Q: What is the target here, and what does its binding site look like?

A: It is a DUF1579 domain-containing protein from Flavobacteriaceae, a family of bacteria; the sequence may be one domain of it. The site is mostly the face of several strands. Greasy residues (Phe28, Met30, Ile42, Phe55, Phe56) sit among charged ones (Lys12, Lys14, Glu44, Glu53, Glu57), and loop residues such as Asp49 and Ser74 lie at the margins.

Q: Here are the two chains, the second a 77-residue minibinder.
Target: MTKTIDSRFVGKWKGSDEGKVIPGQINFWMMHRKINGTFEIIFETHYEDGTAEQFFETGNWYVIDDVFYEYRESDEQTDAYQFEFLSPQIIQFIEINSDNENLYIFKDYKLIEN
Starting binder: SVVQIIIKYNPETGLYDLKLSEENEKVFEEYFGRKSGVVTKEEAIEALEAFREKVKETDDLKFAGDSLLIKGLKEAQ

Here is the predicted structure of the unmutated complex.
């Protein structure tokens, strides 16, 4: 199995769960995937009481056999996703091994850069 | 995960409690000349704008960058 760096995923991307996943909170993220197979992500959570938190993660990303993998340095866990490019600027991800009752689907929207 | 910023409104004082990562605390101290902690709404907005500028200068997402917190604070009563 050969890890590949699929250049289509490179760049800065943003997304949100739109408050549809966890009651009482809305999550946003900004992902920067680099051509060298590293990534940085900012996650921002807004709570109903007006509290908000922003936190940062780093790691590595790669593709094997059309499955997207994301290794997180903080807890040394690897998540796997099926993916589909809805356009060059919109990626839909579906978490692999999700409980059928809790299927996690999200989208990354590419930020425009010069 | 590394917490970059926690911001909490205190309705009894009308002020905001800030907790910042080391990198963002340095930016705050450079801008305001003091440590963070309790700030006004205006100070919180200025701090978030300063963090955003640091991201633009360095392309380093360890700083609290393109955040929706600024919009939310400006729209608050």
């Amino acid at each position: 199995m050969t890890k590949t760096i699929d250049s289509r995923f490179v760049g800065k991307w943003k997304g949100s769960d739109e408050g549809k996943v966890i009651p009482g909170q809305i999550n946003f993220w900004m992902m920067h995937r680099k051509i060298n197979g590293t990534f940085e992500i900012i996650f921002e959570t807004h709570y109903e009481d007006g509290t908000a938190e922003q936190f940062f993660e780093t790691g590595n990303w790669y593709v094997i056999d059309d499955v997207f993998y994301e290794y997180r340095e903080s807890d040394e866990q690897t998540d796997a996703y099926q993916f589909e490019f809805l356009s060059p600027q919109i990626i839909q991800f579906i978490e692999i091994n999700s409980d059928n009752e809790n299927l996690y689907i999200f989208k990354d929207y590419k930020l425009i850069e010069n | 995960s590394v917490v970059q910023i926690i911001i909490k409104y205190n309705p009894e004082t009308g002020l905001y409690d800030l907790k910042l990562s080391e990198e963002n605390e340095k930016v705050f101290e450079e801008y305001f000349g003091r440590k963070s902690g309790v700030v006004t709404k205006e100070e919180a907005i200025e701090a978030l704008e300063a963090f955003r500028e640091k991201v633009k200068e360095t392309d380093d997402l360890k700083f609290a960058g393109d955040s929706l917190l600024i919009k939310g604070l400006k729209e608050a009563q």
How does the binder sit on the target, and how are the edits judged?

A: In the model, the binder's first strand pairs with target residues 52 to 56 through backbone hydrogen bonds, while its third helix lies across Phe28, Met30, Ile42, Glu44 and His46. Nothing here is measured: the structures, and every effect on binding, come from a structure prediction model's own scoring of the interface.

Q: Start with helix 3. Leu69 rests against the target's Glu44 and His46. What does Leu69Lys do?

A: It is predicted to be deleterious, so the starting design remains the best design so far. The leucine's contacts give way to an interface the model cannot place with confidence. A likely reason is that lysine's charge is a poor replacement for a greasy side chain here, even with an acidic glutamate nearby.

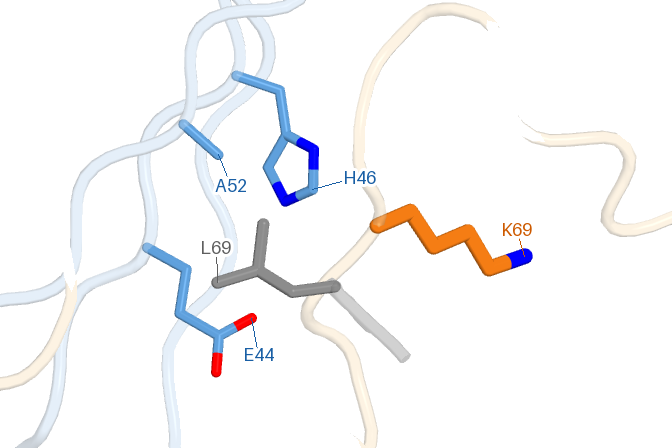
Close-up of Leu69Lys with the target's Glu44, His46 and Ala52; the old side chain is gray, the new one orange and the target's residues blue. These views use one predicted model apiece and draw its polar contacts as dashes; some don't hold up in repeat predictions, and the text doesn't count them.

Q: Next, a pair: Ile5Thr/Leu68Phe. Ile5 is in strand 1, against the target's Gln54, and Leu68 is in helix 3, against Phe28.

A: This variant is also predicted to be deleterious, and it is not kept. Beforehand, Ile5 shares backbone hydrogen bonds with Gln54, and Leu68 touches Phe28 while its backbone bonds to Glu44. Afterwards neither residue has a reliable position. Threonine is more polar and phenylalanine bulkier, so either could be at fault; the pair doesn't tell them apart.

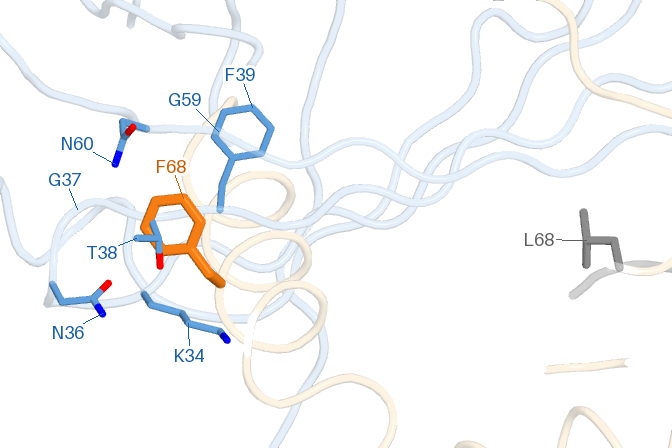
Close-up of Leu68Phe, the variant laid onto the earlier design's pose, with target residues including Lys34, Asn36, Thr38 and Phe39.

Q: What about Gln4Leu/Leu61Ala? Gln4 is in strand 1, facing the target's Phe55 and Phe56; Leu61 is in helix 3, against Ile42 and Phe56.

A: Together they are predicted to be beneficial, and this variant becomes the best design so far. Leu4 keeps the backbone pairing with Gln54 and lies against Gln54, Phe55 and Phe56, where a greasy side chain plausibly suits the two aromatic rings. Ala61 loses its steady contacts, and the binder's Asp59 loses its salt bridge with Lys12, but Phe63 now reaches Lys12, Met30 and Met31. The credit belongs to the pair.

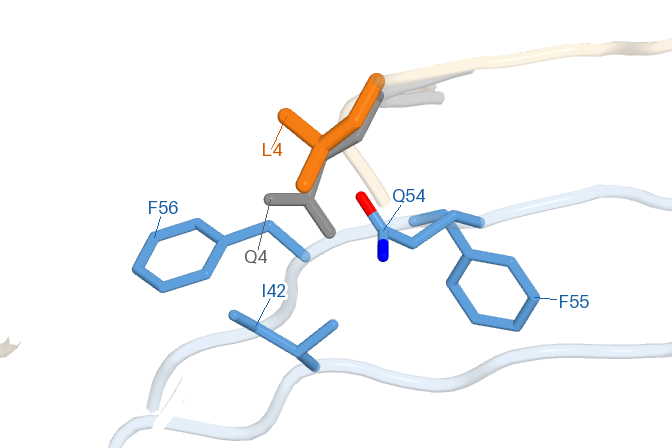
Close-up of Gln4Leu with the target's Ile42, Gln54, Phe55 and Phe56.

Q: Now put charges into that strand: Leu4Glu/Ile7Lys. Ile7 pairs through its backbone with the target's Ala52.

A: The variant is predicted to be strongly deleterious and is dropped. Leu4's contacts with Phe55 and Phe56 and Ile7's pairing with Ala52 are both replaced by an uncertain docking. Charged side chains probably sit badly in this largely greasy stretch, though the pair leaves open which one does more harm.

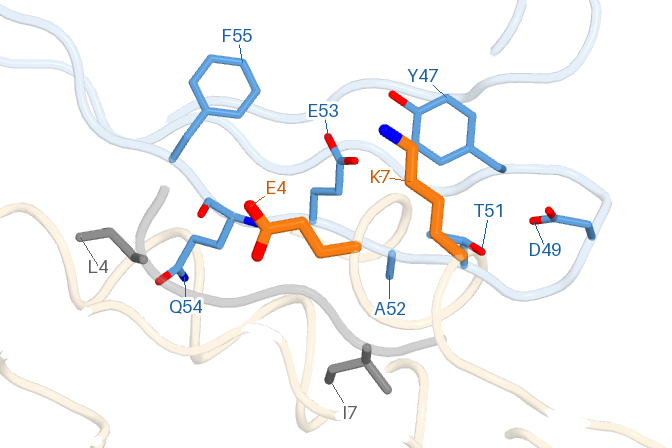
Close-up of Ile7Lys and Leu4Glu, the variant laid onto the earlier design's pose, with target residues including Ala52, Gln54 and Phe55.

Q: Ser1 is at the very start of the binder, beside the target's Phe55 and Glu57. What does Ser1His do?

A: Strongly deleterious is the prediction, and the best design so far stands. Ser1 also makes backbone hydrogen bonds to Glu57 and Ser74, and the model finds no dependable arrangement once histidine is there. Histidine's larger size may be the problem, but the contacts don't show how.

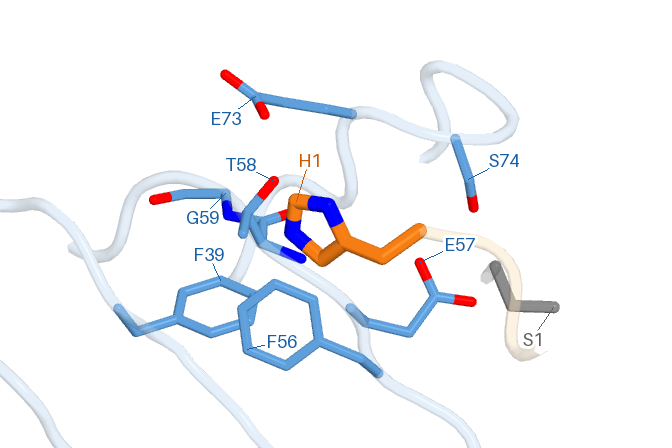
Close-up of Ser1His, the variant laid onto the earlier design's pose, with target residues including Phe56, Glu57 and Ser74.

Q: Consider Ile7Val/Leu69Asn, one edit in strand 1 and one in helix 3. Leu69 now touches the target's Glu44 and Gln54.

A: This is predicted to be strongly deleterious, and it isn't carried forward. Both the Ala52 pairing at position 7 and the leucine's contacts at 69 lose their definition. Valine is close to isoleucine in character, whereas asparagine swaps a greasy side chain for a polar one, so Leu69Asn is the likelier culprit, though the pair doesn't prove it.

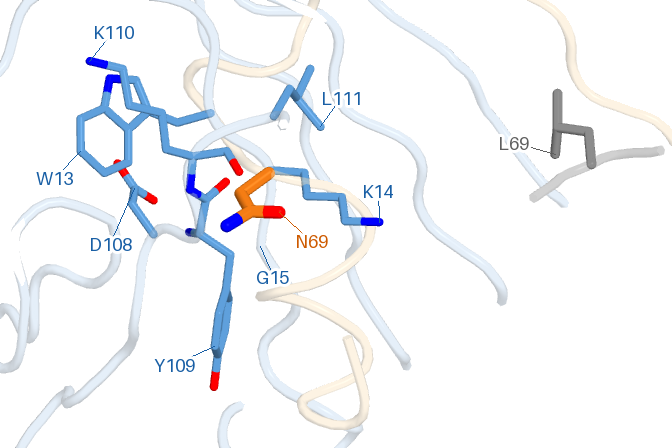
Close-up of Leu69Asn, the variant laid onto the earlier design's pose, with target residues including Trp13, Lys14, Tyr109 and Leu111.

Q: One position back, Leu68 lies against the target's Phe28. What happens with Leu68Asn?

A: It is predicted to be strongly beneficial, and it becomes the best design so far. Yet its own contacts hardly change: Asn68 still touches Phe28, and its backbone still bonds to Glu44. Elsewhere, Leu4 reaches Ile42 and Tyr9 reaches Asp49, while Phe63 loses Lys12. These modest shifts don't fully explain so large a gain.

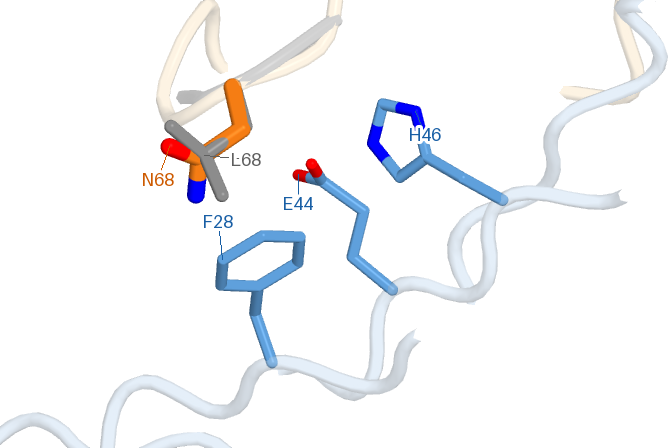
Close-up of Leu68Asn with the target's Phe28, Glu44 and His46.

Q: With Asn68 in place, does Leu69Lys fare any differently?

A: No; it is predicted to be strongly deleterious, and the best design so far is unchanged. Leu69's contacts with Glu44 and Gln54 are again lost to an unsettled docking. The earlier inference still fits: a charged side chain does not replace leucine here.

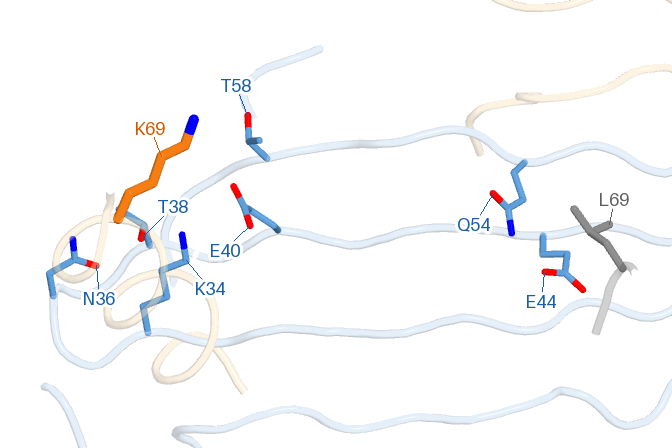
Close-up of Leu69Lys, the variant laid onto the earlier design's pose, with target residues including Glu40, Glu44 and Gln54.

Q: Leu4 touches the target's Ile42, Gln54, Phe55 and Phe56. What if it is trimmed by Leu4Val?

A: The edit is predicted to be neutral, and Leu4 stays. Val4 keeps the backbone pairing with Gln54 and the contacts with Gln54, Phe55 and Phe56, losing only Ile42. Both side chains are greasy, which may be what counts most here.

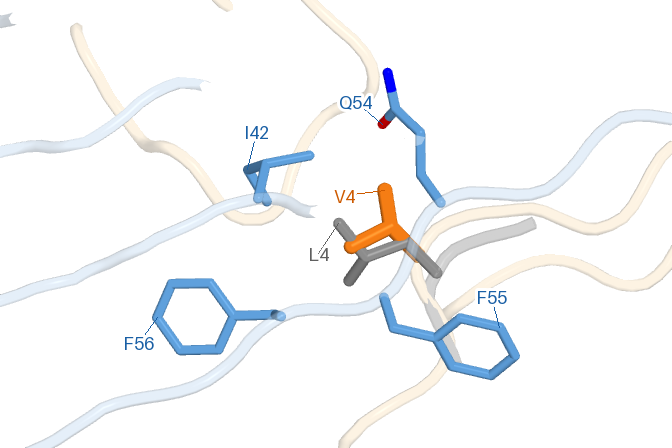
Close-up of Leu4Val with the target's Ile42, Gln54, Phe55 and Phe56.

Q: Val2, also in strand 1, pairs with the target's Phe56. And Val2Ala?

A: About the same: it is predicted to be neutral and isn't adopted. The contact with Phe56 runs backbone to backbone, and it persists. Such a bond needn't depend on the side chain, which probably explains why alanine is tolerated.

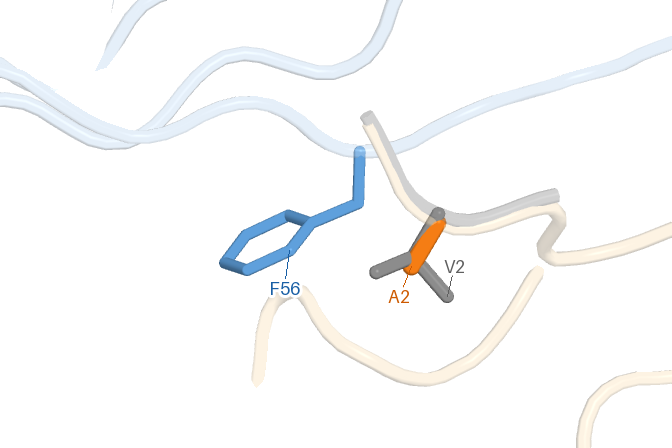
Close-up of Val2Ala with the target's Phe56.

Q: Back to helix 3, with an aromatic this time: Leu69Tyr.

A: It is predicted to be strongly deleterious, so Leu69 remains. The contacts with Glu44 and Gln54 dissolve into a poorly defined interface. Tyrosine has a ring, but it is bulkier than leucine and carries a hydroxyl, so size or polarity could be to blame.

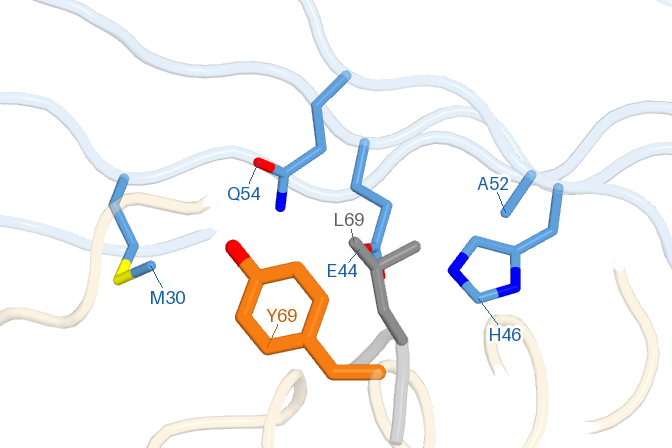
Close-up of Leu69Tyr with target residues including Met30, Glu44, His46 and Gln54.

Q: Then Lys8Asn/Tyr9Arg, at the end of strand 1. Lys8 lies against the target's Thr51, and Tyr9 against Asp49 and Gly50.

A: That variant is predicted to be strongly deleterious and is set aside. Asn8 does gain a hydrogen bond to Thr51, but Arg9 only grazes Asp49, Gly50 and Thr51, despite a charge opposite to Asp49's. The binder's Asp60 also ends up near Glu40, where like charges should repel. Losing tyrosine's broader contact may matter, but the two edits are not separated.

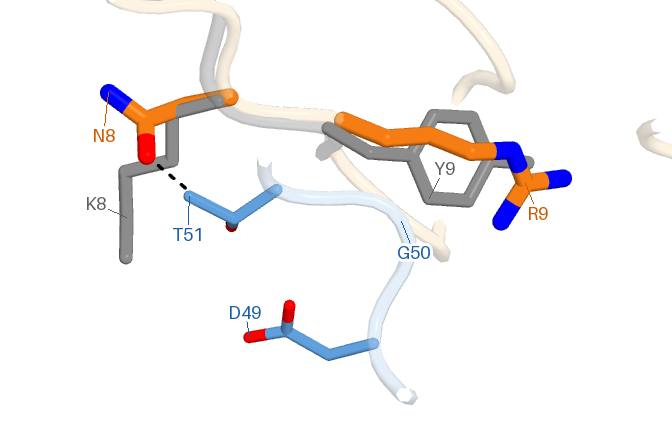
Close-up of Tyr9Arg and Lys8Asn with the target's Asp49, Gly50 and Thr51.

Q: Next, two added acids: Ala64Glu/Gln77Glu. Ala64 is in helix 3, with only a faint contact to the target's Gln54; Gln77 is the binder's final residue and touches nothing steadily.

A: The pair is predicted to be beneficial, and this variant becomes the best design so far. Glu64 forms a salt bridge with Lys14, a natural match of opposite charges, and also lies against Met30. Glu77 still has no steady contact. That points towards Glu64, but the edits are never tested apart. Elsewhere, Asp60 gains a salt bridge with Lys12, Tyr16 reaches Gly50 and Ala61 reaches Met30.

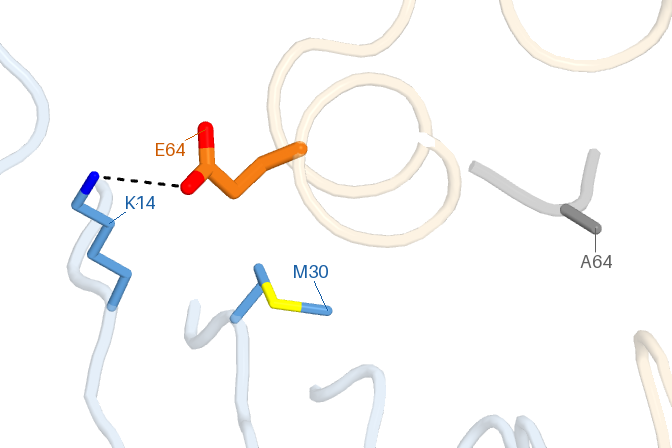
Close-up of Ala64Glu, the old binder laid onto the new pose, with the target's Lys14 and Met30.

Q: Does Leu69Tyr do better on this design, combined with Phe51Leu? Phe51 is in helix 2 and has no steady target contact.

A: Phe51Leu/Leu69Tyr is predicted to be strongly deleterious, and the best design so far holds. Leu69 now touches Glu44, His46 and Gln54, and the variant leaves no well-defined replacement. The loss fits the earlier result for tyrosine at 69, although Phe51Leu may contribute.

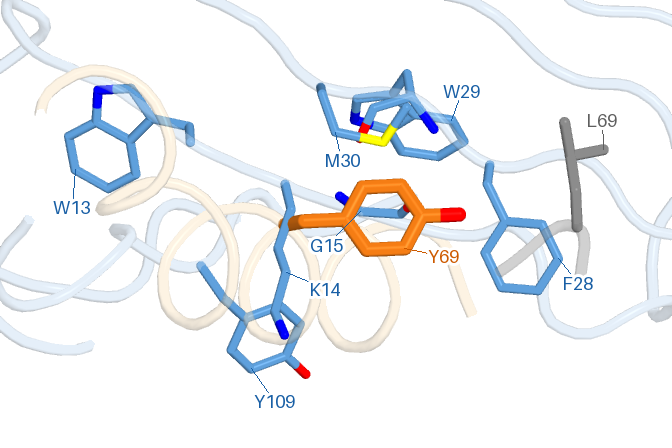
Close-up of Leu69Tyr, the variant laid onto the earlier design's pose, with target residues including Lys14, Phe28, Met30 and Tyr109.

Q: What of two gentle swaps, Tyr16Phe/Asp60Glu? Tyr16 is in strand 2, against the target's Gly50, and Asp60 bridges to Lys12.

A: They are predicted to be neutral together, and neither is kept. Phe16 still lies against Gly50, so tyrosine's hydroxyl seems dispensable. Glu60 keeps the negative charge but only skims Lys12, Ile112 and Asn114. The salt bridge may therefore count for little, unless the other edit offsets its loss.

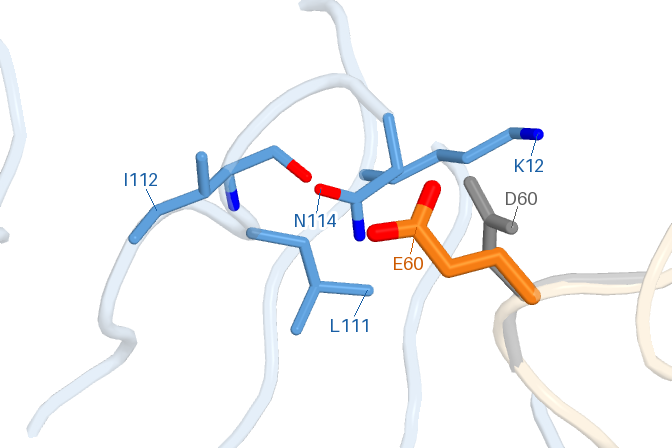
Close-up of Asp60Glu with the target's Lys12, Leu111, Ile112 and Asn114.

Q: Lys8 has just a light contact with the target's Thr51. What does Lys8Phe do?

A: It is predicted to be strongly deleterious, and Lys8 stays. The contact with Thr51 is equally light before and after, so the contacts don't explain the drop. Replacing a charged side chain with a large greasy one is the obvious change, but how it does harm is unclear.

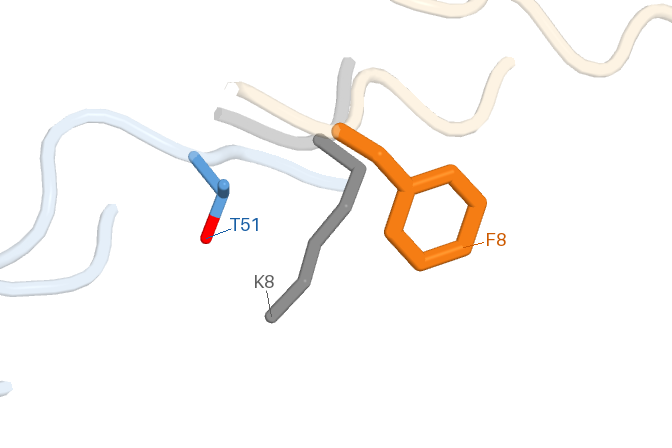
Close-up of Lys8Phe with the target's Thr51.

Q: And Tyr16Asp, again beside the target's Gly50?

A: Strongly deleterious, the model predicts, and the edit is rejected. The contact with Gly50 gives way to an unreliable docking. Since phenylalanine is tolerated here and aspartate is not, the aromatic ring is probably what this position needs.

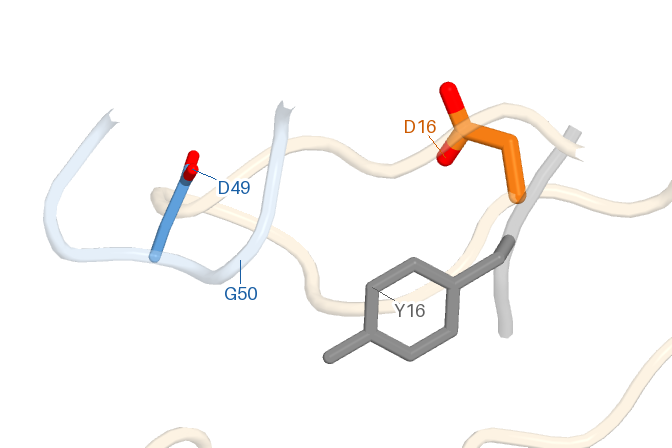
Close-up of Tyr16Asp, the variant laid onto the earlier design's pose, with the target's Asp49 and Gly50.

Q: Which design is best overall, then?

A: The one carrying Gln4Leu, Leu61Ala, Leu68Asn, Ala64Glu and Gln77Glu. It is predicted to be far better than the start, with a confidently modelled interface, though whether it really binds is unknown.
Best design: SVVLIIIKYNPETGLYDLKLSEENEKVFEEYFGRKSGVVTKEEAIEALEAFREKVKETDDAKFEGDSNLIKGLKEAE

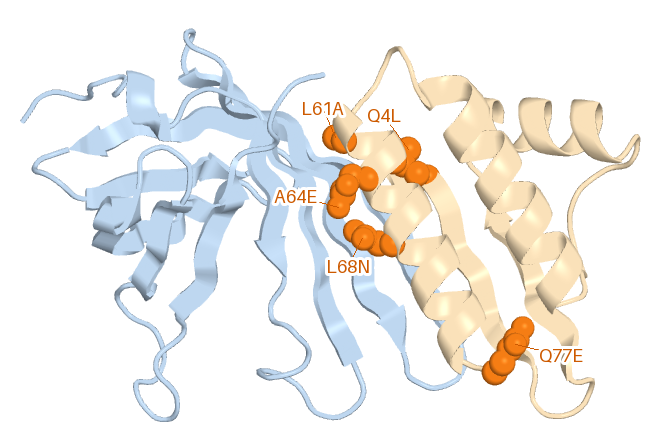
The whole final complex, target in pale blue and binder in pale orange, with the side chains that differ from the start as orange spheres.

Q: So what does this target want from a binder?

A: The predictions favor a first strand that pairs by backbone with target residues 52 to 56. Position 4 suits a greasy side chain, leucine or valine, over Phe55 and Phe56; charges at 4 and 7 together are to be avoided. Position 2 tolerates alanine, while position 1 does better with small serine than with histidine.

On helix 3, position 69 is the most consistent: leucine is favored beside Glu44, His46 and Gln54. Lysine and tyrosine each fail there alone, and asparagine fails in a pair. Position 68, against Phe28, favors asparagine over leucine, for reasons the contacts leave open. A glutamate at 64 is a sensible partner for Lys14, though its benefit is shared with Gln77Glu. An acid at 60 can face Lys12, but a firm salt bridge there may not be essential.

Near Gly50, position 16 wants an aromatic ring, not an acid. Lysine is best left at position 8, since phenylalanine fails there, and changing 8 and 9 together is also costly.